Nanobody design against thiamine-phosphate synthase

Thiamine-phosphate synthase, the target: MSFKFPRVYPILDASFLPASGRRAFLHDLGSALADAGVTLLEYRNKFGSDAEIRADAEALRAAMPEEQVKLILDDRADLVEGVGFDGVHVDAGDVPVREARRVVGSGRLVGTYAGGETLLPGVLDEPANYFAIGPVFSTTTKQTEKRPIGVEGVRRLRTQAGPEVVLTAAAGITLESAPRVIEAGATTVAAAAAIFTADDPAAEVRRWLQRLAEI

Starting nanobody binder, numbered sequentially along the chain: QVQLVESGGGLVQAGDSLRLSCAASGRTDGIGDMAWFRQAPGKEREFVAAITLFSDTLYYADSVRGRFTISKDNAKNTVNLRMNSLKSEDTAIYYCAARKYDDSGSDSSSEDDFYWGQGTQVTVSS

Computed backbone of the complex, before any changes:
């Protein structure tokens, strides 16, 4: 049986991490998140050197054993195997997804963005395991390229994707809104700041998991 | 909408210093990390420096480390780049960038992660 996607997918961005004492911080945070019941987590570092990304990823892996937690690396398919991660999340498009799959192999997870108002053409035929949708709610603009799709948009995309596709809903989702997003058809809700700016991120994610288990 | 306006570019000689400034305006409550990128003719846009929203961690590309300093002024929503010991290979259009405040990060591409300024030209003559 393959991996069962959880209701909550925390996105740990390096912007939440301190400049010093980083290994100990990640050890404590990773252990607390694993104890809280996290089974899927993305590590994302847009600005870090290869050395920093490797060190952070290794600290997380040590704190979050592979038998308990699937760790996803943002963008860097090339580093996944070396740091002992379980998959990669890559930019939308047939070429990036096929390249990521080729690099990480058939046994690892690949995720990508699949659309907002509608699914991107052909995206469900790409060799990915999960498909991000959104933005669900807005925290910024009222006009622009990407308008929030809301709960109704999630429902619409679920209908387009069919019942079996893993849809991870992203952007603007809170503890209060997450149940409606799951009920509308998302498999999983992703969150970054909503979890990691809390005073106790592990306690916060535990609240999310408990709240969404009632559905 | 967020608007980013760069200033401070110009023509200088190798070894000189410049200070670039980027002022953010509009809906600035949606701004995360702030960064500078640059693009030389015929090359891809490349990362220069960043300062993170939550931890104020500083990042630098290897090519500028020790010569460039990024800082921010939260009261003015401004990020600055002090560039010392400029070299001809620093010649580029410098872009201010602000990461969109992002609770998940499951967007379609890296460029979708940022608001971008229009850029300011820095030319370093040898």
């Amino acid at each position: 049986m393959s991996f069962k996607f959880p209701r909550v997918y925390p996105i740990l961005d390096a912007s939440f991490l301190p400049a010093s004492g980083r290994r100990a911080f990640l050890h404590d945070l990773g252990s607390a998140l694993a104890d809280a019941g996290v089974t899927l987590l993305e590590y994302r570092n847009k600005f870090g050197s290869d050395a920093e990304i490797r060190a952070d990823a290794e600290a997380l892996r040590a704190a979050m054993p592979e038998e308990q937690v699937k760790l996803i690396l943002d963008d860097r398919a090339d580093l996944v195997e070396g740091v002992g991660f379980d998959g990669v999340h890559v930019d939308a498009g047939d070429v990036p997804v096929r390249e990521a799959r080729r690099v990480v192999g058939s046994g690892r997870l690949v995720g990508t963005y699949a659309g907002g108002e509608t699914l991107l053409p052909g995206v469900l035929d790409e060799p990915a395991n999960y498909f991000a949708i959104g933005p669900v709610f807005s925290t910024t603009t009222k006009q622009t390229e990407k308008r929030p799709i809301g709960v109704e948009g999630v429902r619409r995309l679920r209908t387009q994707a069919g019942p079996e596709v893993v849809l991870t809903a992203a952007a603007g989702i809170t503890l209060e809104s997450a149940p409606r997003v799951i009920e509308a058809g998302a498999t999983t809700v992703a969150a970054a700041a909503a979890i990691f700016t809390a005073d106790d991120p592990a306690a916060e994610v535990r609240r999310w998991l408990q709240r969404l288990a009632e559905i | 909408q967020v608007q980013l306006v760069e200033s401070g570019g110009g023509l200088v000689q190798a070894g000189d210093s410049l200070r670039l400034s980027c002022a953010a305006s509009g809906r600035t409550d949606g701004i995360g990390d702030m960064a500078w990128f640059r693009q030389a003719p015929g090359k891809e846009r490349e990362f220069v420096a960043a300062i993170t929203l939550f931890s104020d961690t500083l990042y630098y590309a290897d090519s500028v480390r020790g010569r460039f300093t990024i800082s921010k002024d939260n009261a003015k929503n401004t990020v600055n780049l002090r560039m010392n010991s400029l070299k001809s290979e620093d010649t580029a259009i410098y872009y201010c960038a602000a990461r969109k405040y992002d609770d998940s990060g499951s967007d379609s591409s890296s460029e979708d992660d940022f608001y971008w300024g229009q850029g300011t030209q820095v030319t370093v003559s040898s």

Every structure here, and every gain, loss or tie in binding, is computed rather than measured.

Trial 1. What do D33T in CDR1 and Y115G in CDR3 do? Prediction: Binding is weaker, so the starting design remains the parent sequence. Thr33 still packs on target Phe47 and removes a like charge beside target Asp13, while position 115 only grazes the target either way. The pose shifts, costing contacts with target Ser15, Ala19 and Phe47. Neither edit can be blamed individually.

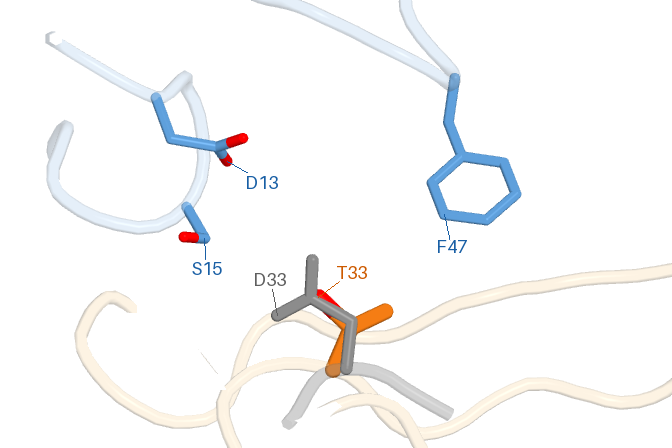
D33T near target Asp13, Ser15 and Phe47, with the old side chain gray, the new one orange and target residues blue. Only one of the repeated predictions is pictured each time, with dashes for its possible hydrogen bonds; the text counts only contacts that most of the models share.

Trial 2. How does D33Y fare? Prediction: Affinity is lower. Tyr33 hydrogen-bonds to target Asp13 and the Ser15 backbone and still packs on target Phe47. However, the pose shifts, and binder Ala35 and Phe54 lose packing. The larger ring may gain its contacts by displacing its neighbors.

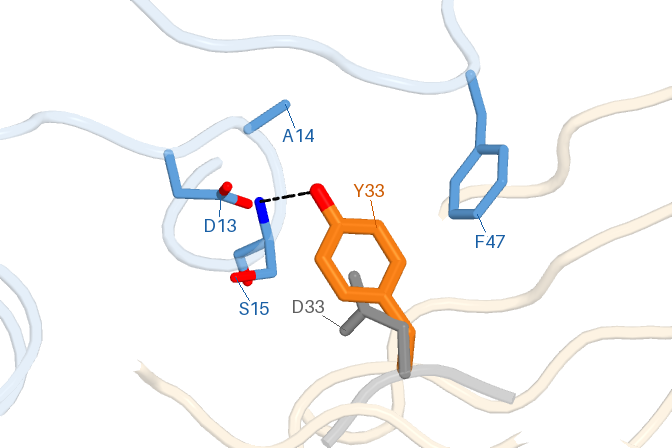
D33Y with target Asp13, Ser15 and Phe47.

Trial 3. What follows from S104A and S106G in CDR3? Prediction: Binding is about the same, and the parent sequence stays. Ser104 hydrogen-bonds with target Arg44 and Ala171 and packs on Ala170 and Ala190; Ala104 only packs, on target Ala190 and Ala191. Position 106 makes glancing contact either way. Neither hydroxyl appears essential.

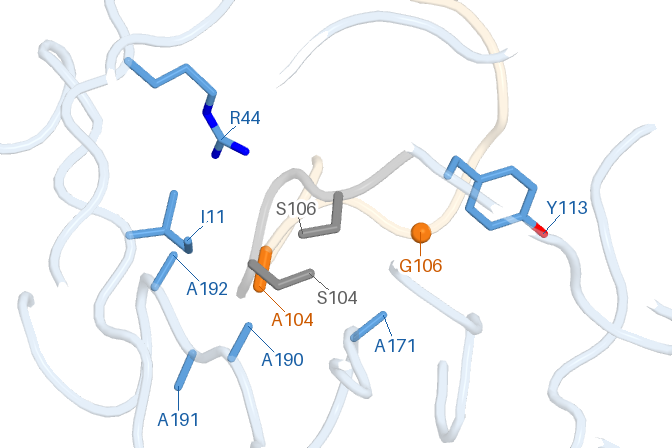
S104A and S106G with target Arg44, Ala171, Ala190 and Ala191.

Trial 4. What is the effect of Y59T in CDR2? Prediction: The effect is strongly negative, and no reliable pose emerges. Tyr59 packs on target Phe47, Gly48 and Glu52 and hydrogen-bonds to that glutamate. Threonine has a hydroxyl too, but is probably too short to reach.

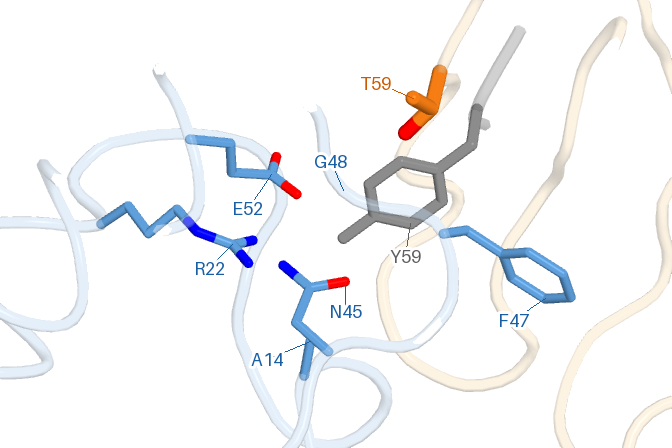
Y59T with target Phe47, Gly48 and Glu52.

Trial 5. What about R27Q in CDR1 with A50G in CDR2? Prediction: The pair gives weaker binding. Arg27 brushes the target from Thr140 to Lys142, whereas Gln27 finds no lasting contact. Gly50 lacks the methyl that Ala50 rests on target Phe47, and a backbone hydrogen bond between binder Asp103 and target Ala192 also disappears. Either edit could be responsible.

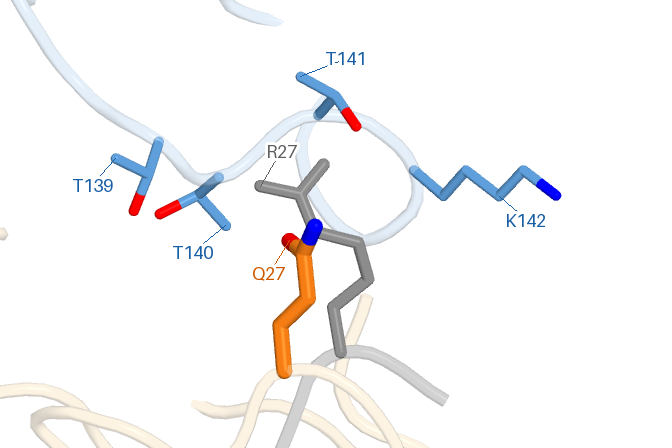
R27Q with target Thr140, Thr141 and Lys142.

Trial 6. How does Y59L compare with the parent sequence? Prediction: Affinity is far lower, with no dependable placement on the target. Leucine is hydrophobic but offers neither a flat ring for target Phe47 and Gly48 nor a hydroxyl for Glu52. Nonpolar bulk alone seems insufficient.

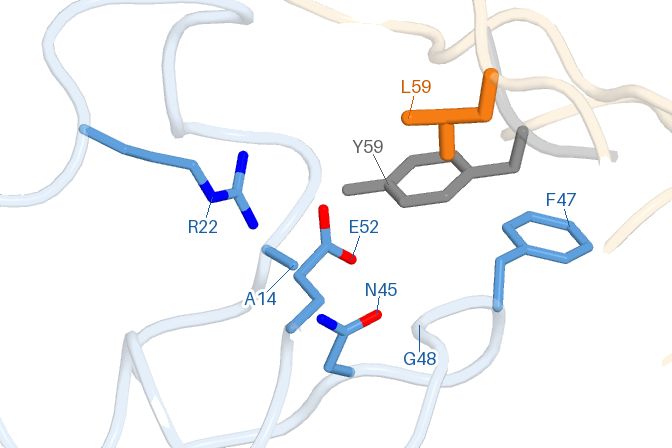
Y59L with target Phe47, Gly48 and Glu52.

Trial 7. What happens with Y59N? Prediction: Binding is much weaker, and the pose is again uncertain. Asparagine can donate a hydrogen bond but lacks tyrosine's length and ring. Together, the three replacements suggest that this site needs both aromatic packing and the reach to target Glu52.

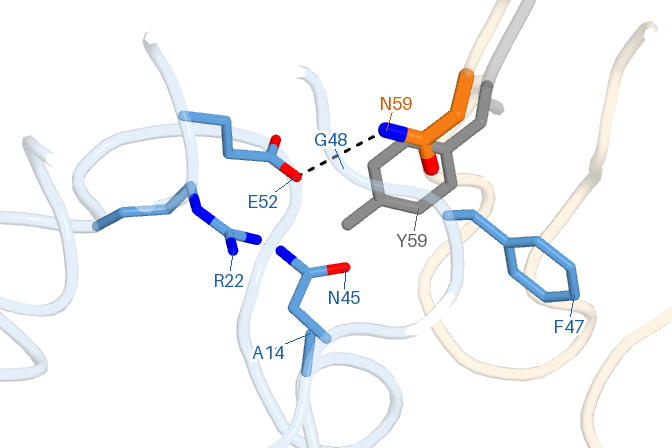
Y59N with target Phe47, Gly48 and Glu52.

Trial 8. What does S110G in CDR3 do? Prediction: The effect is neutral, and the edit is not kept. Ser110 only skims target Lys46 and Asp91, and Gly110 has no consistent contact, so there is apparently little to lose in this pose.

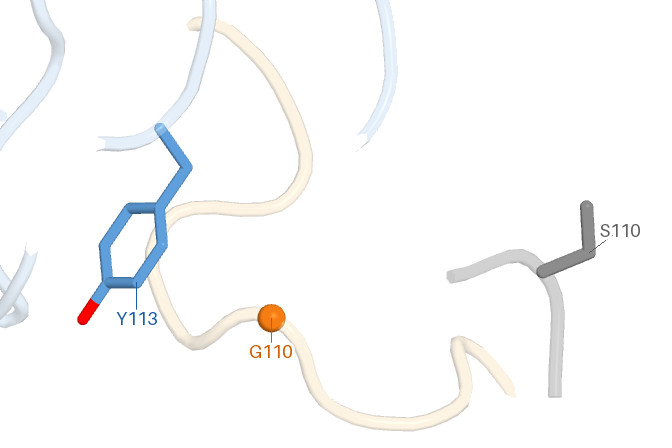
S110G near target Tyr113, with the old binder laid onto the new pose.

Trial 9. What comes of S106R in CDR3? Prediction: Affinity is essentially unchanged, so the parent sequence stays. Where serine makes only slight contact, Arg106 forms a salt bridge with target Glu42, hydrogen-bonds to His89 and packs on His89 and Ala170. Binder Ser108 loses its packing on target Tyr113, which may offset the gain.

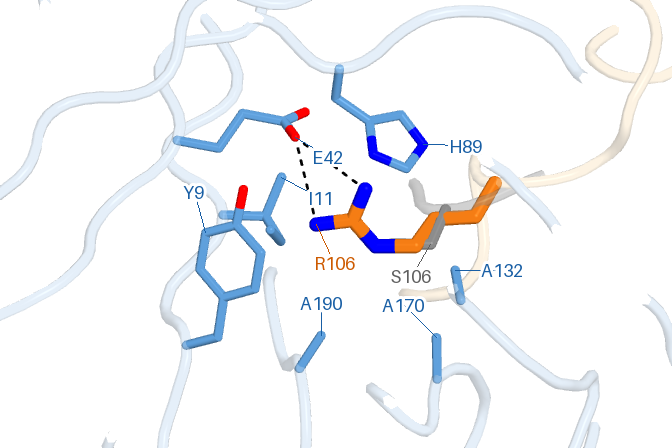
S106R with target Glu42, His89 and Ala170.

Trial 10. How do R27L and Y59N fare together? Prediction: The effect is strongly negative, leaving no trustworthy pose. Y59N alone does the same, presumably by giving up the contacts with target Phe47, Gly48 and Glu52. Leucine at the peripheral position 27 does not rescue it, and its own effect cannot be read.

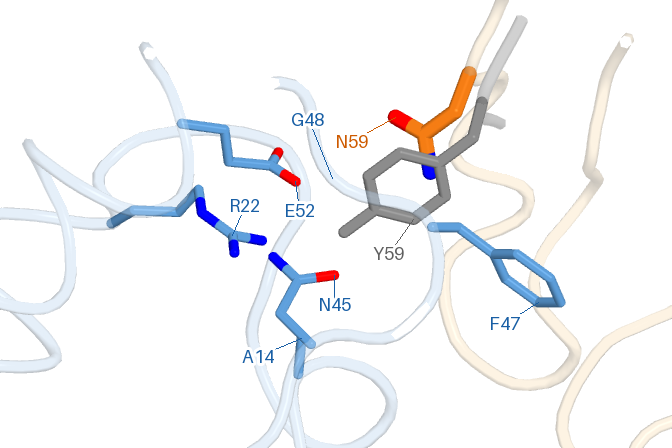
Y59N with target Phe47, Gly48 and Glu52.

Trial 11. What do T52V in CDR2 and D107S in CDR3 do? Prediction: Binding is stronger, and both edits enter the parent sequence. Val52 packs on target Ser15 as threonine does, with a methyl replacing the hydroxyl. Ser107 sheds a charge and, like aspartate, lightly touches target Tyr113. The pose shifts: binder Tyr101 gains packing on target Phe16 and Thr197, while binder Phe54 leaves Ser15 and Thr197. These contacts do not clearly explain the gain or assign it to either edit.

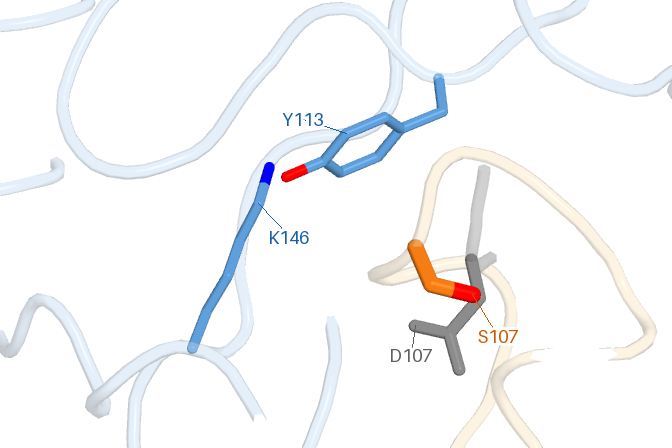
D107S with target Tyr113 and Lys146.

Trial 12. What is the result of G105I in CDR3? Prediction: Affinity holds roughly level, and the edit is not carried forward. Glycine hardly meets the target, whereas Ile105 packs on target Tyr113, Ile133, Gly134, Ala170 and Ala171. As with S106R, binder Ser108 loses its packing on Tyr113, so added bulk here may simply trade contacts.

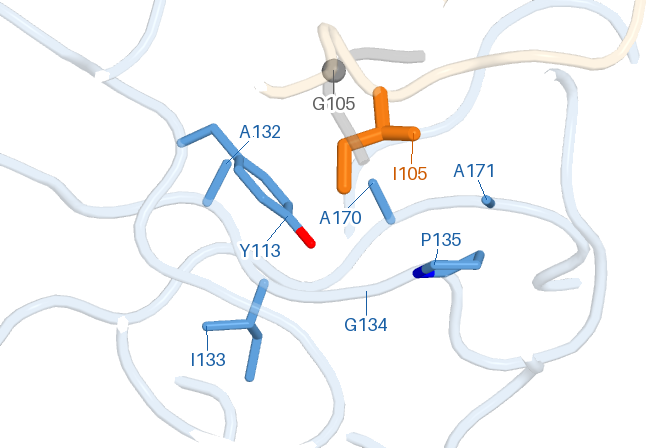
G105I with target Tyr113, Ile133, Gly134, Ala170 and Ala171.

Trial 13. How does R99Y in CDR3 fare? Prediction: The effect is positive, and Tyr99 joins the parent sequence. Arg99 forms a salt bridge with target Asp13 but also sits near the like-charged target Arg44. Tyr99 hydrogen-bonds to both and packs on target Asp13, Lys46 and Phe47. Binder Tyr101 and Ser104 also gain hydrogen bonds to Arg44. A neutral hydroxyl that can both donate and accept probably suits this site of mixed charge.

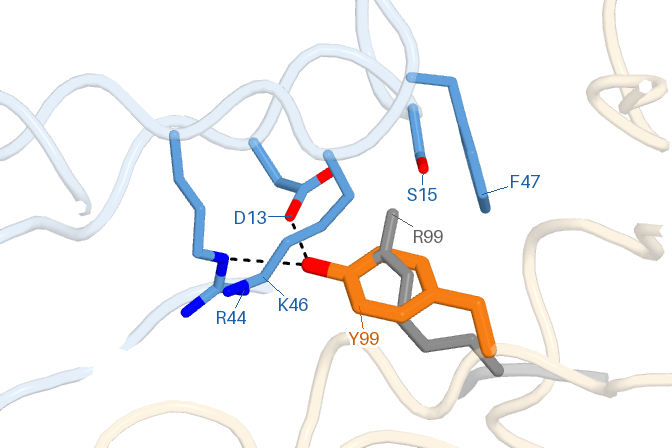
R99Y with target Asp13, Arg44, Lys46 and Phe47.

Trial 14. What does D102E in CDR3 change? Prediction: Binding is much the same, so Asp102 stays. It hydrogen-bonds to the backbone of target Ala193, while the longer Glu102 only brushes target Thr139, Ala171 and Ala193. That bond seems to contribute little.

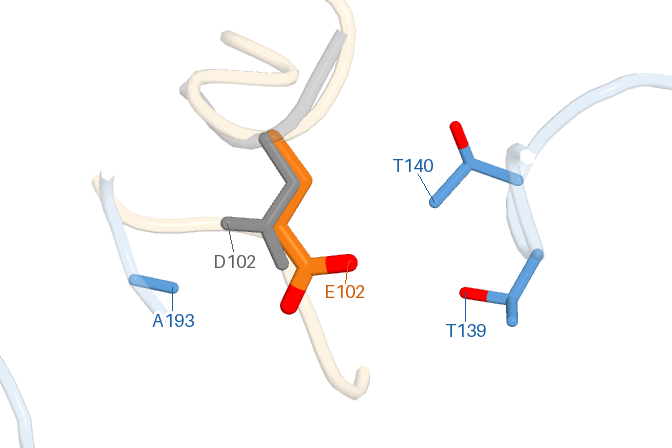
D102E with target Thr139 and Ala193.

Trial 15. What follows from D113L in CDR3? Prediction: Affinity is higher, and Leu113 is carried forward. It replaces a salt bridge to target Lys46 with packing on that residue, whose long carbon chain can suit leucine. Binder Asp103 gains a salt bridge and a backbone hydrogen bond to target Arg44, while binder Ser104 loses its bond there. The benefit may come from the packing, the rearrangement or both.

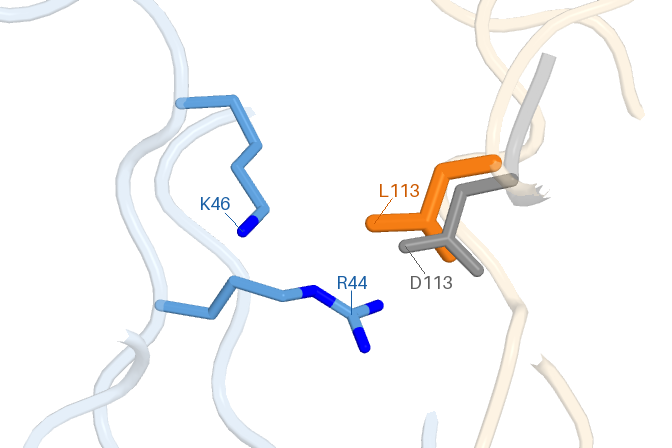
D113L with target Arg44 and Lys46.

Trial 16. What do V52S in CDR2 and S109Y in CDR3 do? Prediction: Binding is far weaker, and neither edit is kept. Ser52 loses valine's packing on target Ser15, and Tyr109 packs on target Ala92 where serine packs on Asp91. Two links vanish elsewhere: binder Tyr59 to target Glu52, and binder Asp103's salt bridge to target Arg44. Those losses may explain the drop, but the edits cannot be separated.

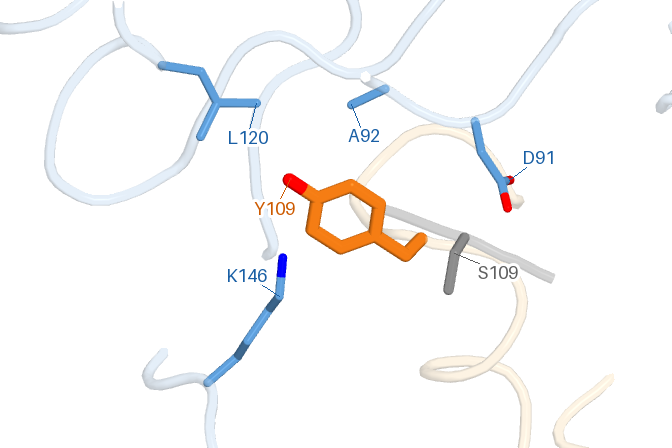
S109Y with target Asp91 and Ala92.

The best design comes from trial 15 and carries T52V, D107S, R99Y and D113L. Its predicted binding is far stronger than the starting design's, and its interface is modelled with confidence.

Final nanobody: QVQLVESGGGLVQAGDSLRLSCAASGRTDGIGDMAWFRQAPGKEREFVAAIVLFSDTLYYADSVRGRFTISKDNAKNTVNLRMNSLKSEDTAIYYCAAYKYDDSGSSSSSEDLFYWGQGTQVTVSS

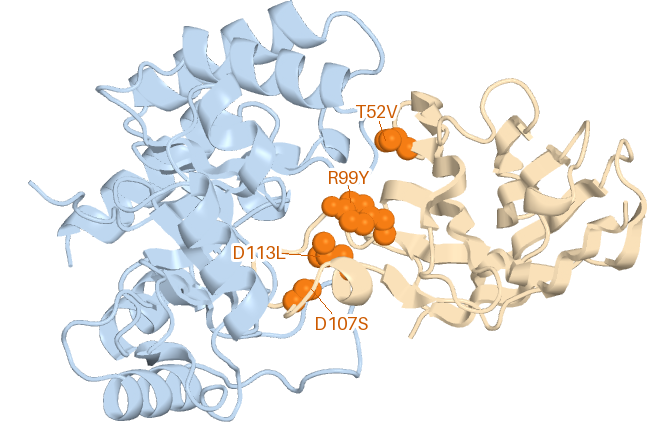
The whole final complex, with the target pale blue, the binder pale orange and side chains that differ from the start as orange spheres.

What does this target want from a binder? The predictions favor surrounding target Phe47, here with binder Asp33, Ala35, framework Phe47, Ala50, Tyr59, Tyr99 and Phe114. Tyrosine at 59 is the clearest preference, supplying a ring and a hydroxyl that reaches target Glu52. They also favor a neutral, hydrogen-bonding aromatic at 99 between target Asp13 and Arg44, and a nonpolar side chain at 113 against target Lys46. Binder Asp103 pairs with Arg44 and Tyr101 packs on target Ser15 and Phe16, though neither is varied. Valine at 52 and serine at 107 are supported only as a pair.

Small residues suffice at binder positions 104 to 106 and 110, and extra bulk at 105 or 106 adds contacts without predicted benefit. The predictions disfavor shorter, nonaromatic side chains at 59, tyrosine at 33, and the pairs D33T with Y115G, R27Q with A50G, and V52S with S109Y.